# Edits to an antibody Fv directed at a bacterial thioredoxin family protein

The target is a thioredoxin family protein from bacteria, possibly a single domain of it: MKEVKLFMFDGCPHCRRAQELIDAILAEHPEYARVPLTVIDERLHPEVADQHDYYYVPTLFVGGEKLMEGAPSREAIEKVFARAVEA

The starting Fv, with its heavy chain (HC) and light chain (LC) each numbered sequentially: VH: QVQLQESGPGLVKPSETLSLTCTVSGGSINWKRHAITWIRQSPGKGLEWIGHIINGETPNYNPSLKSRLTISIDTSKTQFSLKLSSVTAADTAIYYCVRDSNNGEEHIWGQGTMVTVSS VL: DIQMTQSPSSLSASVGDRVTITCQASQDIGYELNWYQQKPGKAPKLLIYDFQTLQTGVPSRFSGSGSGTDFTFTISSLQPEDIATYFCQHYLVKYQAFGGGTKVEIK

Predicted complex (target, then binder):
Amino acid sequence: MKEVKLFMFDGCPHCRRAQELIDAILAEHPEYARVPLTVIDERLHPEVADQHDYYYVPTLFVGGEKLMEGAPSREAIEKVFARAVEA
Amino acid sequence: QVQLQESGPGLVKPSETLSLTCTVSGGSINWKRHAITWIRQSPGKGLEWIGHIINGETPNYNPSLKSRLTISIDTSKTQFSLKLSSVTAADTAIYYCVRDSNNGEEHIWGQGTMVTVSS
Amino acid sequence: DIQMTQSPSSLSASVGDRVTITCQASQDIGYELNWYQQKPGKAPKLLIYDFQTLQTGVPSRFSGSGSGTDFTFTISSLQPEDIATYFCQHYLVKYQAFGGGTKVEIK
């Protein structure tokens, strides 16, 4: 089981949508609730953000692998959590 | 100190391909969370975002130009290219390359190069 | 695509006047807006990013406000060196756009 990292910043409309989708998915899939989820605000923690190879927010990593960057979709986020549980 | 310089022919004939190069000097590029962006400014129009290349391999294009546009990188030379096919007088502009982050922290503009499309 | 509607297209004001420029986005862009200054013959210069954060070295008479779809750029006391064209730009995700620009002149 691998950690999921969400890079975002407060004031990003797509980031807000991604967090709403994550909340909905975790509520519907109890098997995903045990996945470690770390939310990183790139404006507050640029040193952490600068260690990762991405440009747009929101961005989701599973371990060190970027699986979603930019405008979120439910399908993309479900794939992220499925990948994290498979490890 | 990192500097960007645009180069290419100043005059291009209609229907031909406009080809520009952005050369980065004053250091090597080892960047995360930066893009090389192409922007143009035509007489009588404001600034127009053309597109950018992120992390060396992910170009994104202005939808209005996408069908005629190629942005690329030669990593061995730290050199960025813009090609715009089938040009018309509407493509006459000053063309800029820019290294930016999406939050403005590192924002380096080239001086710009004038490209005129004329017979 | 997100369209940026900037107004006015030009204005004329006296030294010391308060100058206000607006941008409206066709959809919610949150805080993801920049303001640029361009003087004749020069490349644009970023003044404000994330709608209200001043770039290093930018005088405090410049400010930005708003959020979502409606944004305002203000020069609190116009100076002669502020003669320029000013642009807004959104940067929400993959496609970016500039406003049409506002030419600022001294009476």

All structures and effects on binding are computed rather than measured, and may be mistaken.

Step 1. Lysine in place of HC Arg33, isoleucine in place of HC Pro59 and serine in place of LC Tyr95 are together predicted to be strongly deleterious. HC Arg33, in CDR-H1, forms salt bridges with target Glu42 and Asp50 and lies against target Ala49 and Tyr54. Lysine keeps the charge but has a shorter reach. The other two positions make no lasting contact, though they may shape their loops. The variant has no reliable binding pose, and the starting design is kept.

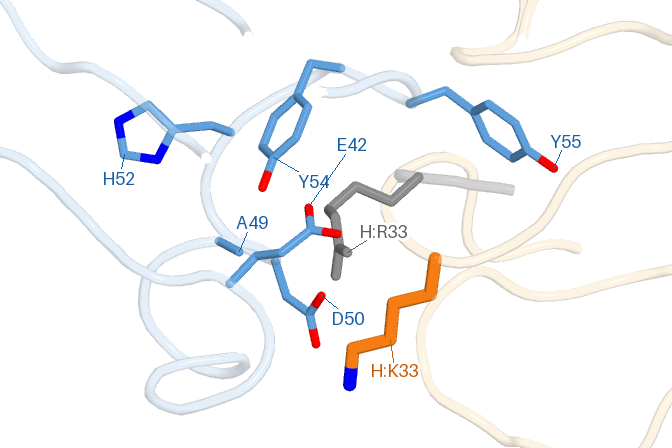
Lysine (orange) in place of HC Arg33 (gray), overlaid on the earlier pose, with target residues including Glu42, Asp50 and Tyr54 in blue. The close-ups each come from a single predicted structure, whose polar contacts are dashed; the discussion ignores those that don't recur across predictions.

Step 2. Lysine in place of HC Arg33, now with aspartate in place of LC Glu32, is predicted to be severely damaging. LC Glu32, in CDR-L1, rests on target Phe9, and aspartate offers one methylene less to that ring. With no dependable model of the complex, the cost cannot be divided between the edits.

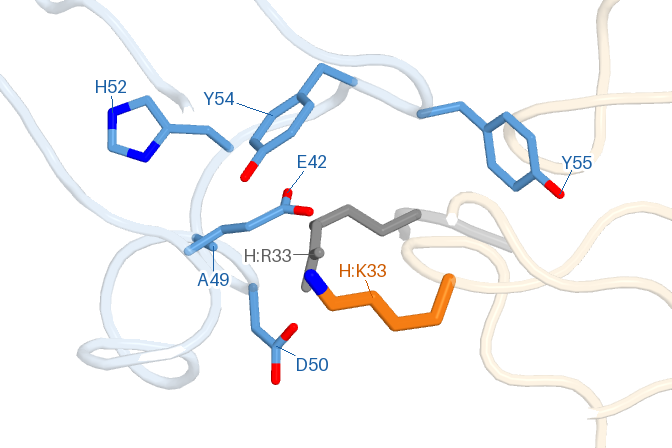
Lysine in place of HC Arg33, near target Glu42, Ala49 and Asp50.

Step 3. Pairing lysine in place of HC Arg33 with arginine in place of HC Asn103 is predicted to be deleterious, though less so than the previous combinations. HC Asn103, in CDR-H3, touches target Arg43. The variant's pose is uncertain, so where the longer, charged side chain goes is unknown. The starting design remains the best design so far.

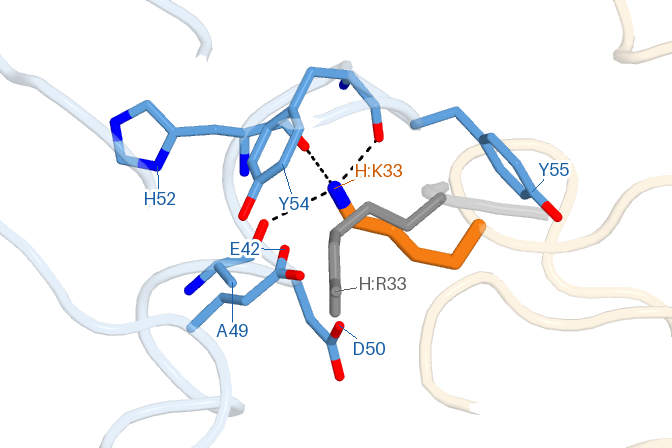
Lysine in place of HC Arg33, beside target Asp50, His52 and Tyr54.

Step 4. Lysine in place of HC Arg33, tyrosine in place of LC Lys94 and glutamate in place of LC Gln96 are predicted to be beneficial as a set. HC Lys33 trades the arginine's salt bridges for hydrogen bonds to the backbone of target Ala49, His52 and Tyr54, as suits an ammonium group among carbonyl oxygens. In CDR-L3, LC Tyr94 lies on target Tyr56 as the lysine did, but presents a ring to a ring. LC Glu96 gives up a faint contact with target Tyr55. Elsewhere, HC Asn103 gains a backbone hydrogen bond to target Arg43, and LC Leu92 leaves target His14. Since HC Lys33 also appears in three poorer variants, its companions probably make the difference. All three edits are carried forward.

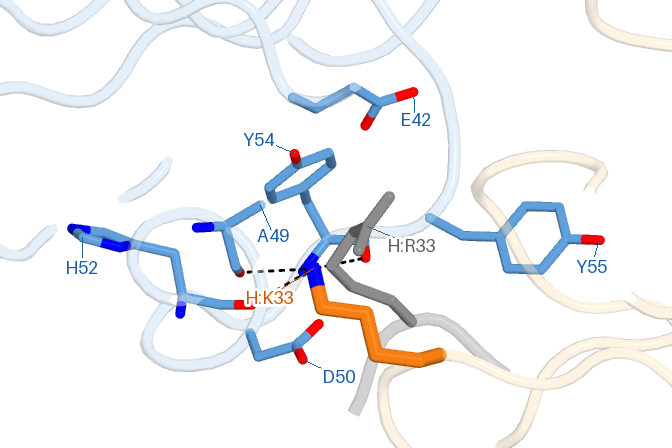
Lysine in place of HC Arg33, with target Ala49, His52 and Tyr54.

Step 5. Phenylalanine in place of HC Ile54 and alanine in place of LC Ile29 give a variant predicted to be heavily damaged, and it is set aside. HC Ile54, in CDR-H2, fits against target Tyr55 and Tyr56, where a rigid ring may be too bulky. LC Ile29 only grazes target Gly11 and Pro13, but may support CDR-L1 from within. Both explanations are tentative, since no clear pose emerges.

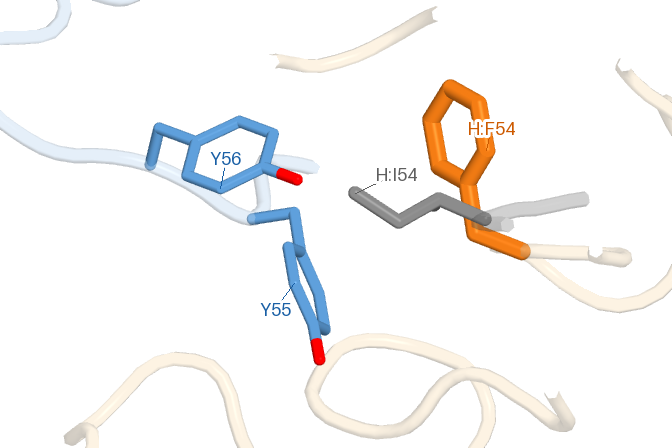
Phenylalanine in place of HC Ile54, next to target Tyr55 and Tyr56.

Step 6. Lysine in place of HC Gly56 with isoleucine in place of HC Thr58 is predicted to be advantageous. Neither CDR-H2 position touches the target consistently, before or after, so direct contacts do not explain the gain. At a distance, LC Leu92 settles on target Pro13 and His14, and LC Tyr94 reaches target Gly70. The hydrogen bonds from HC Lys33 to target His52 and from HC Asn103 to target Arg43 are lost. A small change in the seating of the Fv may be responsible. This becomes the best design so far.

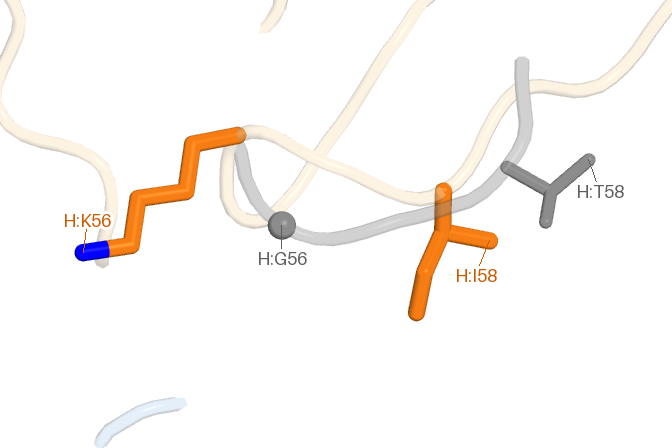
Lysine in place of HC Gly56 and isoleucine in place of HC Thr58, with no target residue near enough to draw.

Step 7. Leucine in place of HC Ser101, glutamine in place of LC Gly30 and isoleucine in place of LC Val93 are predicted to be markedly deleterious. LC Val93 sits against target His14 and Tyr56, HC Ser101 brushes target Tyr55, and LC Gly30 skims target Gly11 and Pro13. Every edit adds volume close to the target, so crowding is a plausible reason why the variant finds no secure pose. None is retained.

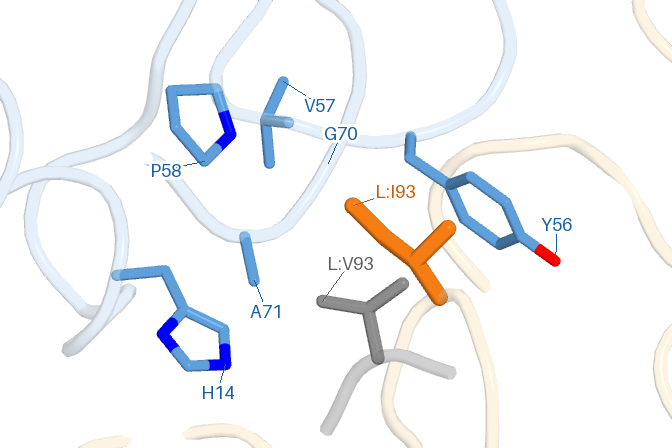
Isoleucine in place of LC Val93, overlaid on the earlier pose near target His14, Tyr56 and Gly70.

Step 8. Histidine in place of HC Lys33 and tryptophan in place of HC Asn60 are predicted to be very damaging, and are dropped. HC Lys33 bonds to the backbone of target Ala49 and lies along target Asp50, a role that the shorter, mostly uncharged histidine may not fill. HC Asn60 hydrogen-bonds to target Tyr56, and a bulky indole is unlikely to reproduce that geometry. No trustworthy pose is available to test either idea.

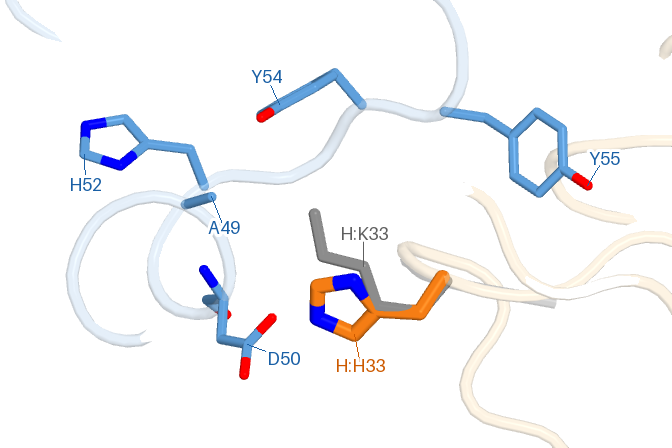
Histidine in place of HC Lys33, overlaid on the earlier pose beside target Ala49 and Asp50.

Step 9. With alanine in place of LC Gly30 and threonine in place of both LC Leu92 and LC Tyr94, the predicted effect is strongly deleterious. LC Leu92 covers target Pro13 and His14. LC Tyr94 spans target Tyr56, Gly70 and Ala71 and hydrogen-bonds to the backbone of the last. Threonine probably falls short at both sites, while alanine restricts CDR-L1 near target Gly11. The pose is left undefined, and the edits are discarded.

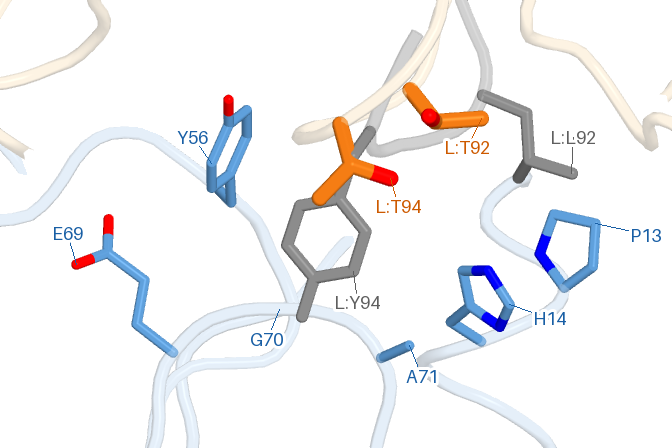
Threonine in place of LC Leu92 and LC Tyr94, overlaid on the earlier pose with target Pro13, His14, Tyr56 and Ala71.

Step 10. Leucine in place of HC Ser101, with glycine in place of both LC Tyr91 and LC Tyr94, is predicted to be severely damaging. HC Ser101 and LC Tyr91 have only marginal contacts, with target Tyr55 and Arg43 respectively, but glycine at LC 94 removes the ring that covers target Tyr56 and Ala71. The new glycines may also loosen CDR-L3. No convincing complex forms in the model, and the design from step 6 stands.

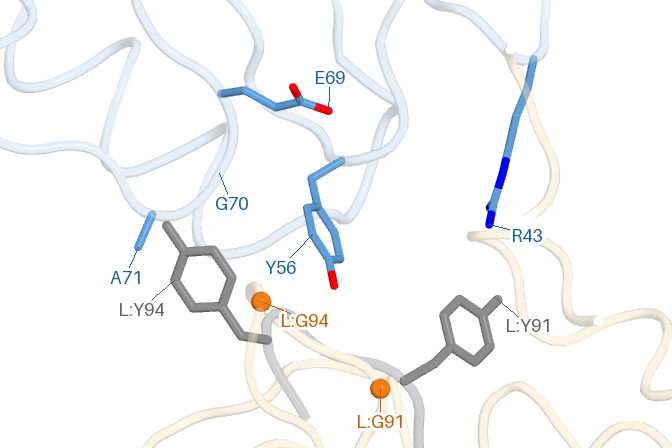
Glycine in place of LC Tyr91 and LC Tyr94, with target Arg43, Tyr56 and Ala71.

Step 11. Glutamate in place of LC Asp28 and phenylalanine in place of LC Tyr31 are predicted to be highly deleterious. LC Asp28 forms a salt bridge with target Arg16, and LC Tyr31 lies on target Gly11, joined to it by a hydrogen bond between backbones. In principle, both interactions could survive these conservative edits, so the contacts do not readily explain the loss of a reliable pose. The acid's length or the ring's hydroxyl may matter. Neither edit is kept.

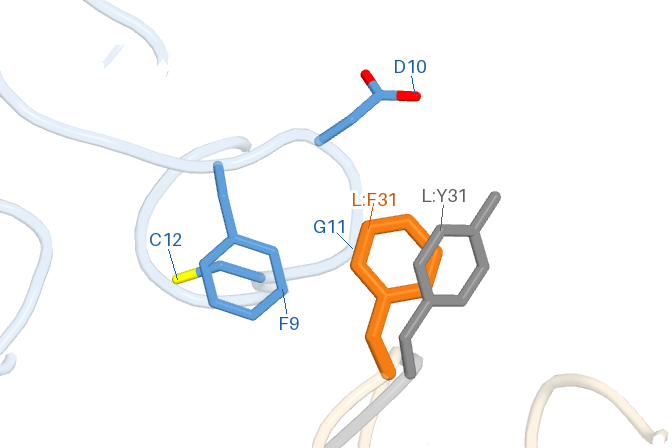
Phenylalanine in place of LC Tyr31, overlaid on the earlier pose near target Phe9, Asp10 and Gly11.

Step 12. Phenylalanine in place of both HC Lys33 and LC Tyr31, with arginine in place of HC Asp100, is predicted to be badly damaging and is not adopted. Phenylalanine cannot donate the lysine's hydrogen bond to target Ala49. HC Asp100, now only in light contact with target Tyr55, gives way to a much larger residue of opposite charge, and the LC ring beside target Gly11 again loses its hydroxyl. Any of these could underlie the uncertain pose.

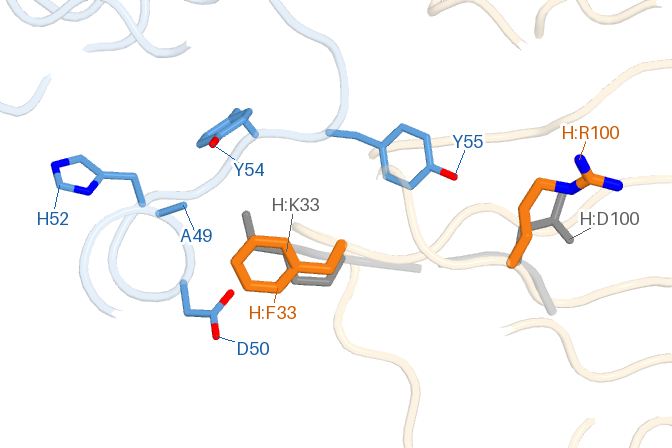
Phenylalanine in place of HC Lys33 and arginine in place of HC Asp100, overlaid on the earlier pose with target Ala49, Asp50 and Tyr55.

Step 13. The combination of leucine in place of LC Ile29 and arginine in place of LC Glu32 is predicted to be sharply deleterious. The first edit reshapes a side chain at the fringe of target Gly11 and Pro13. The second reverses the charge of the residue on target Phe9 and may bring repulsion from nearby target Arg43, though the model gives no firm pose to confirm this. The best design so far is unchanged.

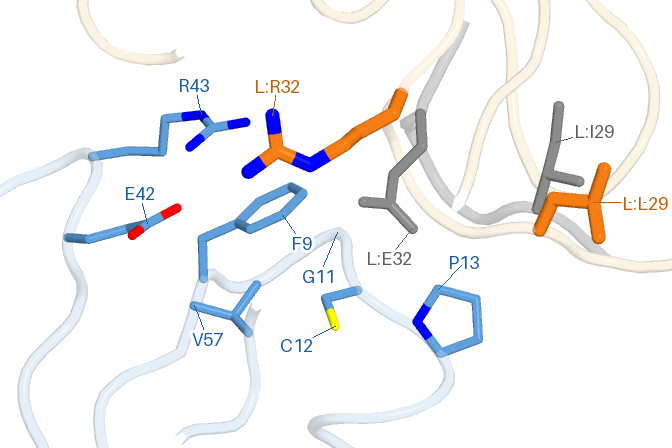
Arginine in place of LC Glu32 and leucine in place of LC Ile29, overlaid on the earlier pose with target Phe9, Pro13 and Arg43.

Step 14. Glutamine in place of HC Asn55 and alanine in place of LC Asp28 are predicted to be strongly damaging, and both are left behind. HC Asn55 makes only glancing contact with target Asp53, Lys66 and Glu69. Alanine at LC 28 cannot pair with target Arg16, which is the more evident loss. Still, the variant lacks a dependable pose and neither edit is tested alone.

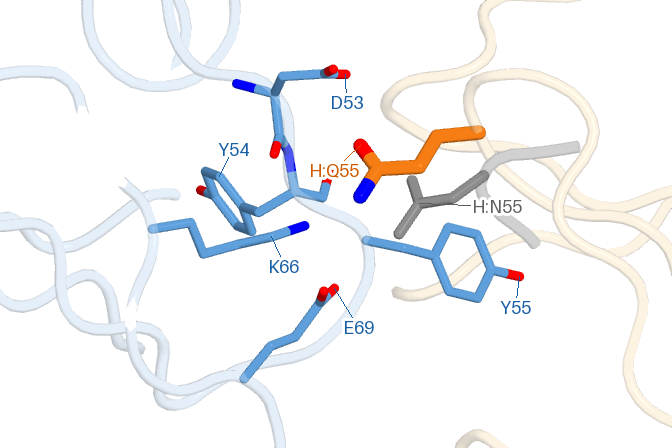
Glutamine in place of HC Asn55, near target Asp53, Lys66 and Glu69.

Step 15. Aspartate in place of HC Lys33, phenylalanine in place of HC Ala35 and glutamate in place of HC Asn102 are predicted to be severely deleterious. HC Ala35 and HC Asn102 both lie against target Tyr55, where extra bulk may not fit. Aspartate puts a negative charge by target Asp50 and the carbonyl of target Ala49, and glutamate adds another near target Glu42. Repulsion and crowding could each account for the unsettled pose. The edits are rejected.

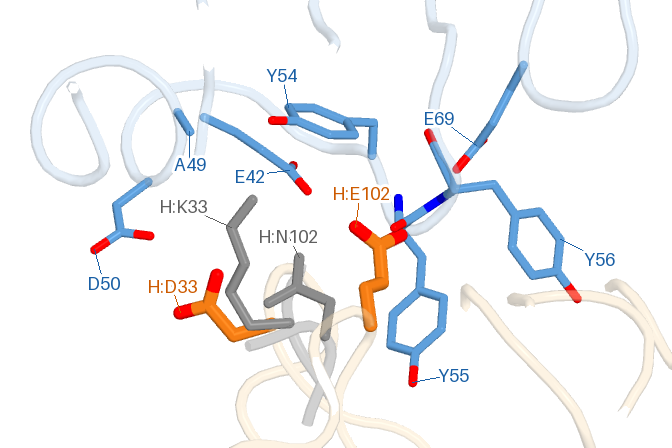
Aspartate in place of HC Lys33 and glutamate in place of HC Asn102, overlaid on the earlier pose with target Glu42, Asp50 and Tyr55.

Step 16. For glycine in place of HC Lys32, threonine in place of HC Asn55 and serine in place of LC Leu92, the prediction is again of heavy damage. Glycine removes a positive side chain resting on target Asp53, serine withdraws nonpolar surface from target Pro13 and His14, and threonine alters a peripheral contact. Lost packing is a reasonable inference, although the variant cannot be placed with confidence. The design from step 6 remains in place.

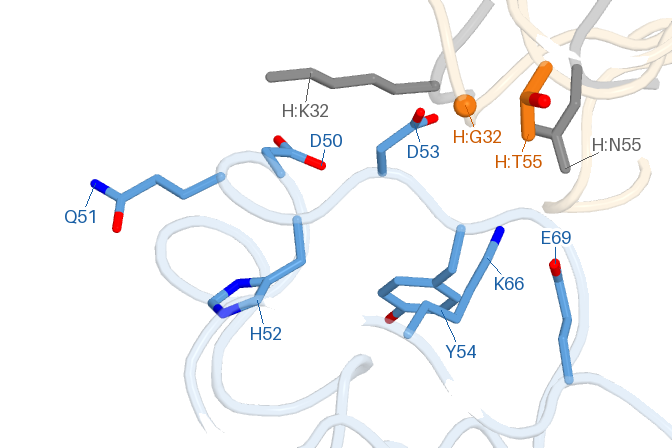
Glycine in place of HC Lys32 and threonine in place of HC Asn55, with target Asp53, Lys66 and Glu69.

Step 17. Serine in place of HC Asp100 with arginine in place of HC Asn103 is predicted to be beneficial. HC Asn103 has by now no lasting contact, whereas the arginine lies along target Glu42, Arg43 and Pro46, makes a backbone hydrogen bond to target Arg43 and forms a salt bridge with target Asp50. HC Ser100 grazes target Tyr55 as the aspartate did, but removes a negative charge near an acidic surface. HC Lys33 regains its bond to the backbone of target His52, and HC Asn102 gains one to target Glu42. The same arginine belongs to a poorer variant in step 3, so its value may depend on the serine or on the edits adopted since. Both edits are kept.

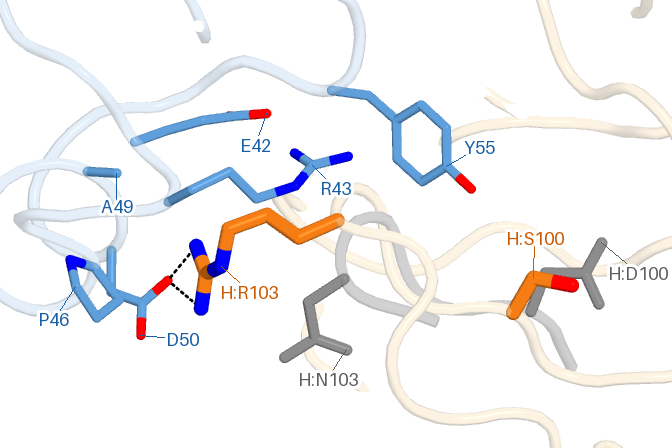
Arginine in place of HC Asn103 and serine in place of HC Asp100, with target Glu42, Arg43, Pro46 and Asp50.

The best design overall carries the edits of steps 4, 6 and 17. It has a confidently modelled interface and is predicted to be far better than the start: VH: QVQLQESGPGLVKPSETLSLTCTVSGGSINWKKHAITWIRQSPGKGLEWIGHIINKEIPNYNPSLKSRLTISIDTSKTQFSLKLSSVTAADTAIYYCVRSSNRGEEHIWGQGTMVTVSS VL: DIQMTQSPSSLSASVGDRVTITCQASQDIGYELNWYQQKPGKAPKLLIYDFQTLQTGVPSRFSGSGSGTDFTFTISSLQPEDIATYFCQHYLVYYEAFGGGTKVEIK

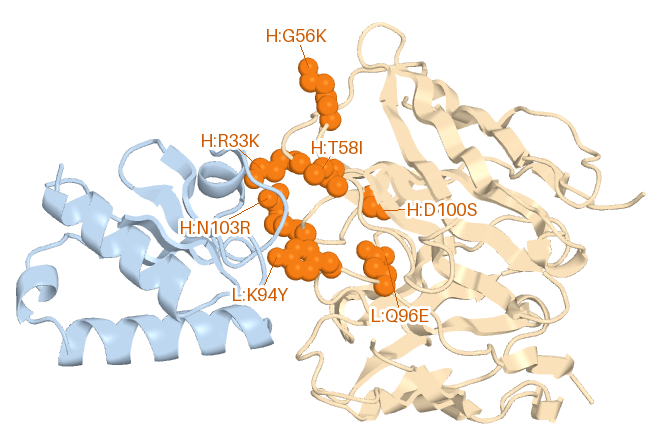
The whole complex, with the target pale blue, the binder pale orange and the side chains that differ from the start as orange spheres.

The predictions favor a binder that encloses target Tyr55 and Tyr56 with compact side chains at HC Ala35 and HC Ile54, hydrogen-bonding groups at HC His52, HC Asn60 and HC Asn102, and an aromatic ring at LC Tyr94 that extends to target Ala71. The acidic surface around target Glu42, Asp50 and Asp53 is best met by positive residues: HC Lys32, HC Lys33 reaching the backbone, and HC Arg103 alongside a neutral HC Ser100. Target Arg16 and Arg43 call for acids, supplied by LC Asp28 and LC Asp50. Target Pro13 and His14 suit the aliphatic LC Leu92 and LC Val93, while LC Tyr31 and LC Glu32 cover the loop bearing target Phe9 and Gly11.

The predictions disfavor added bulk around the target's tyrosines, like charges facing each other, smaller residues at LC 92 and LC 94, and even conservative changes in CDR-L1. Because every step combines edits, these preferences are inferences about combinations, and a residue that accompanies a loss in one setting can be part of a gain in another.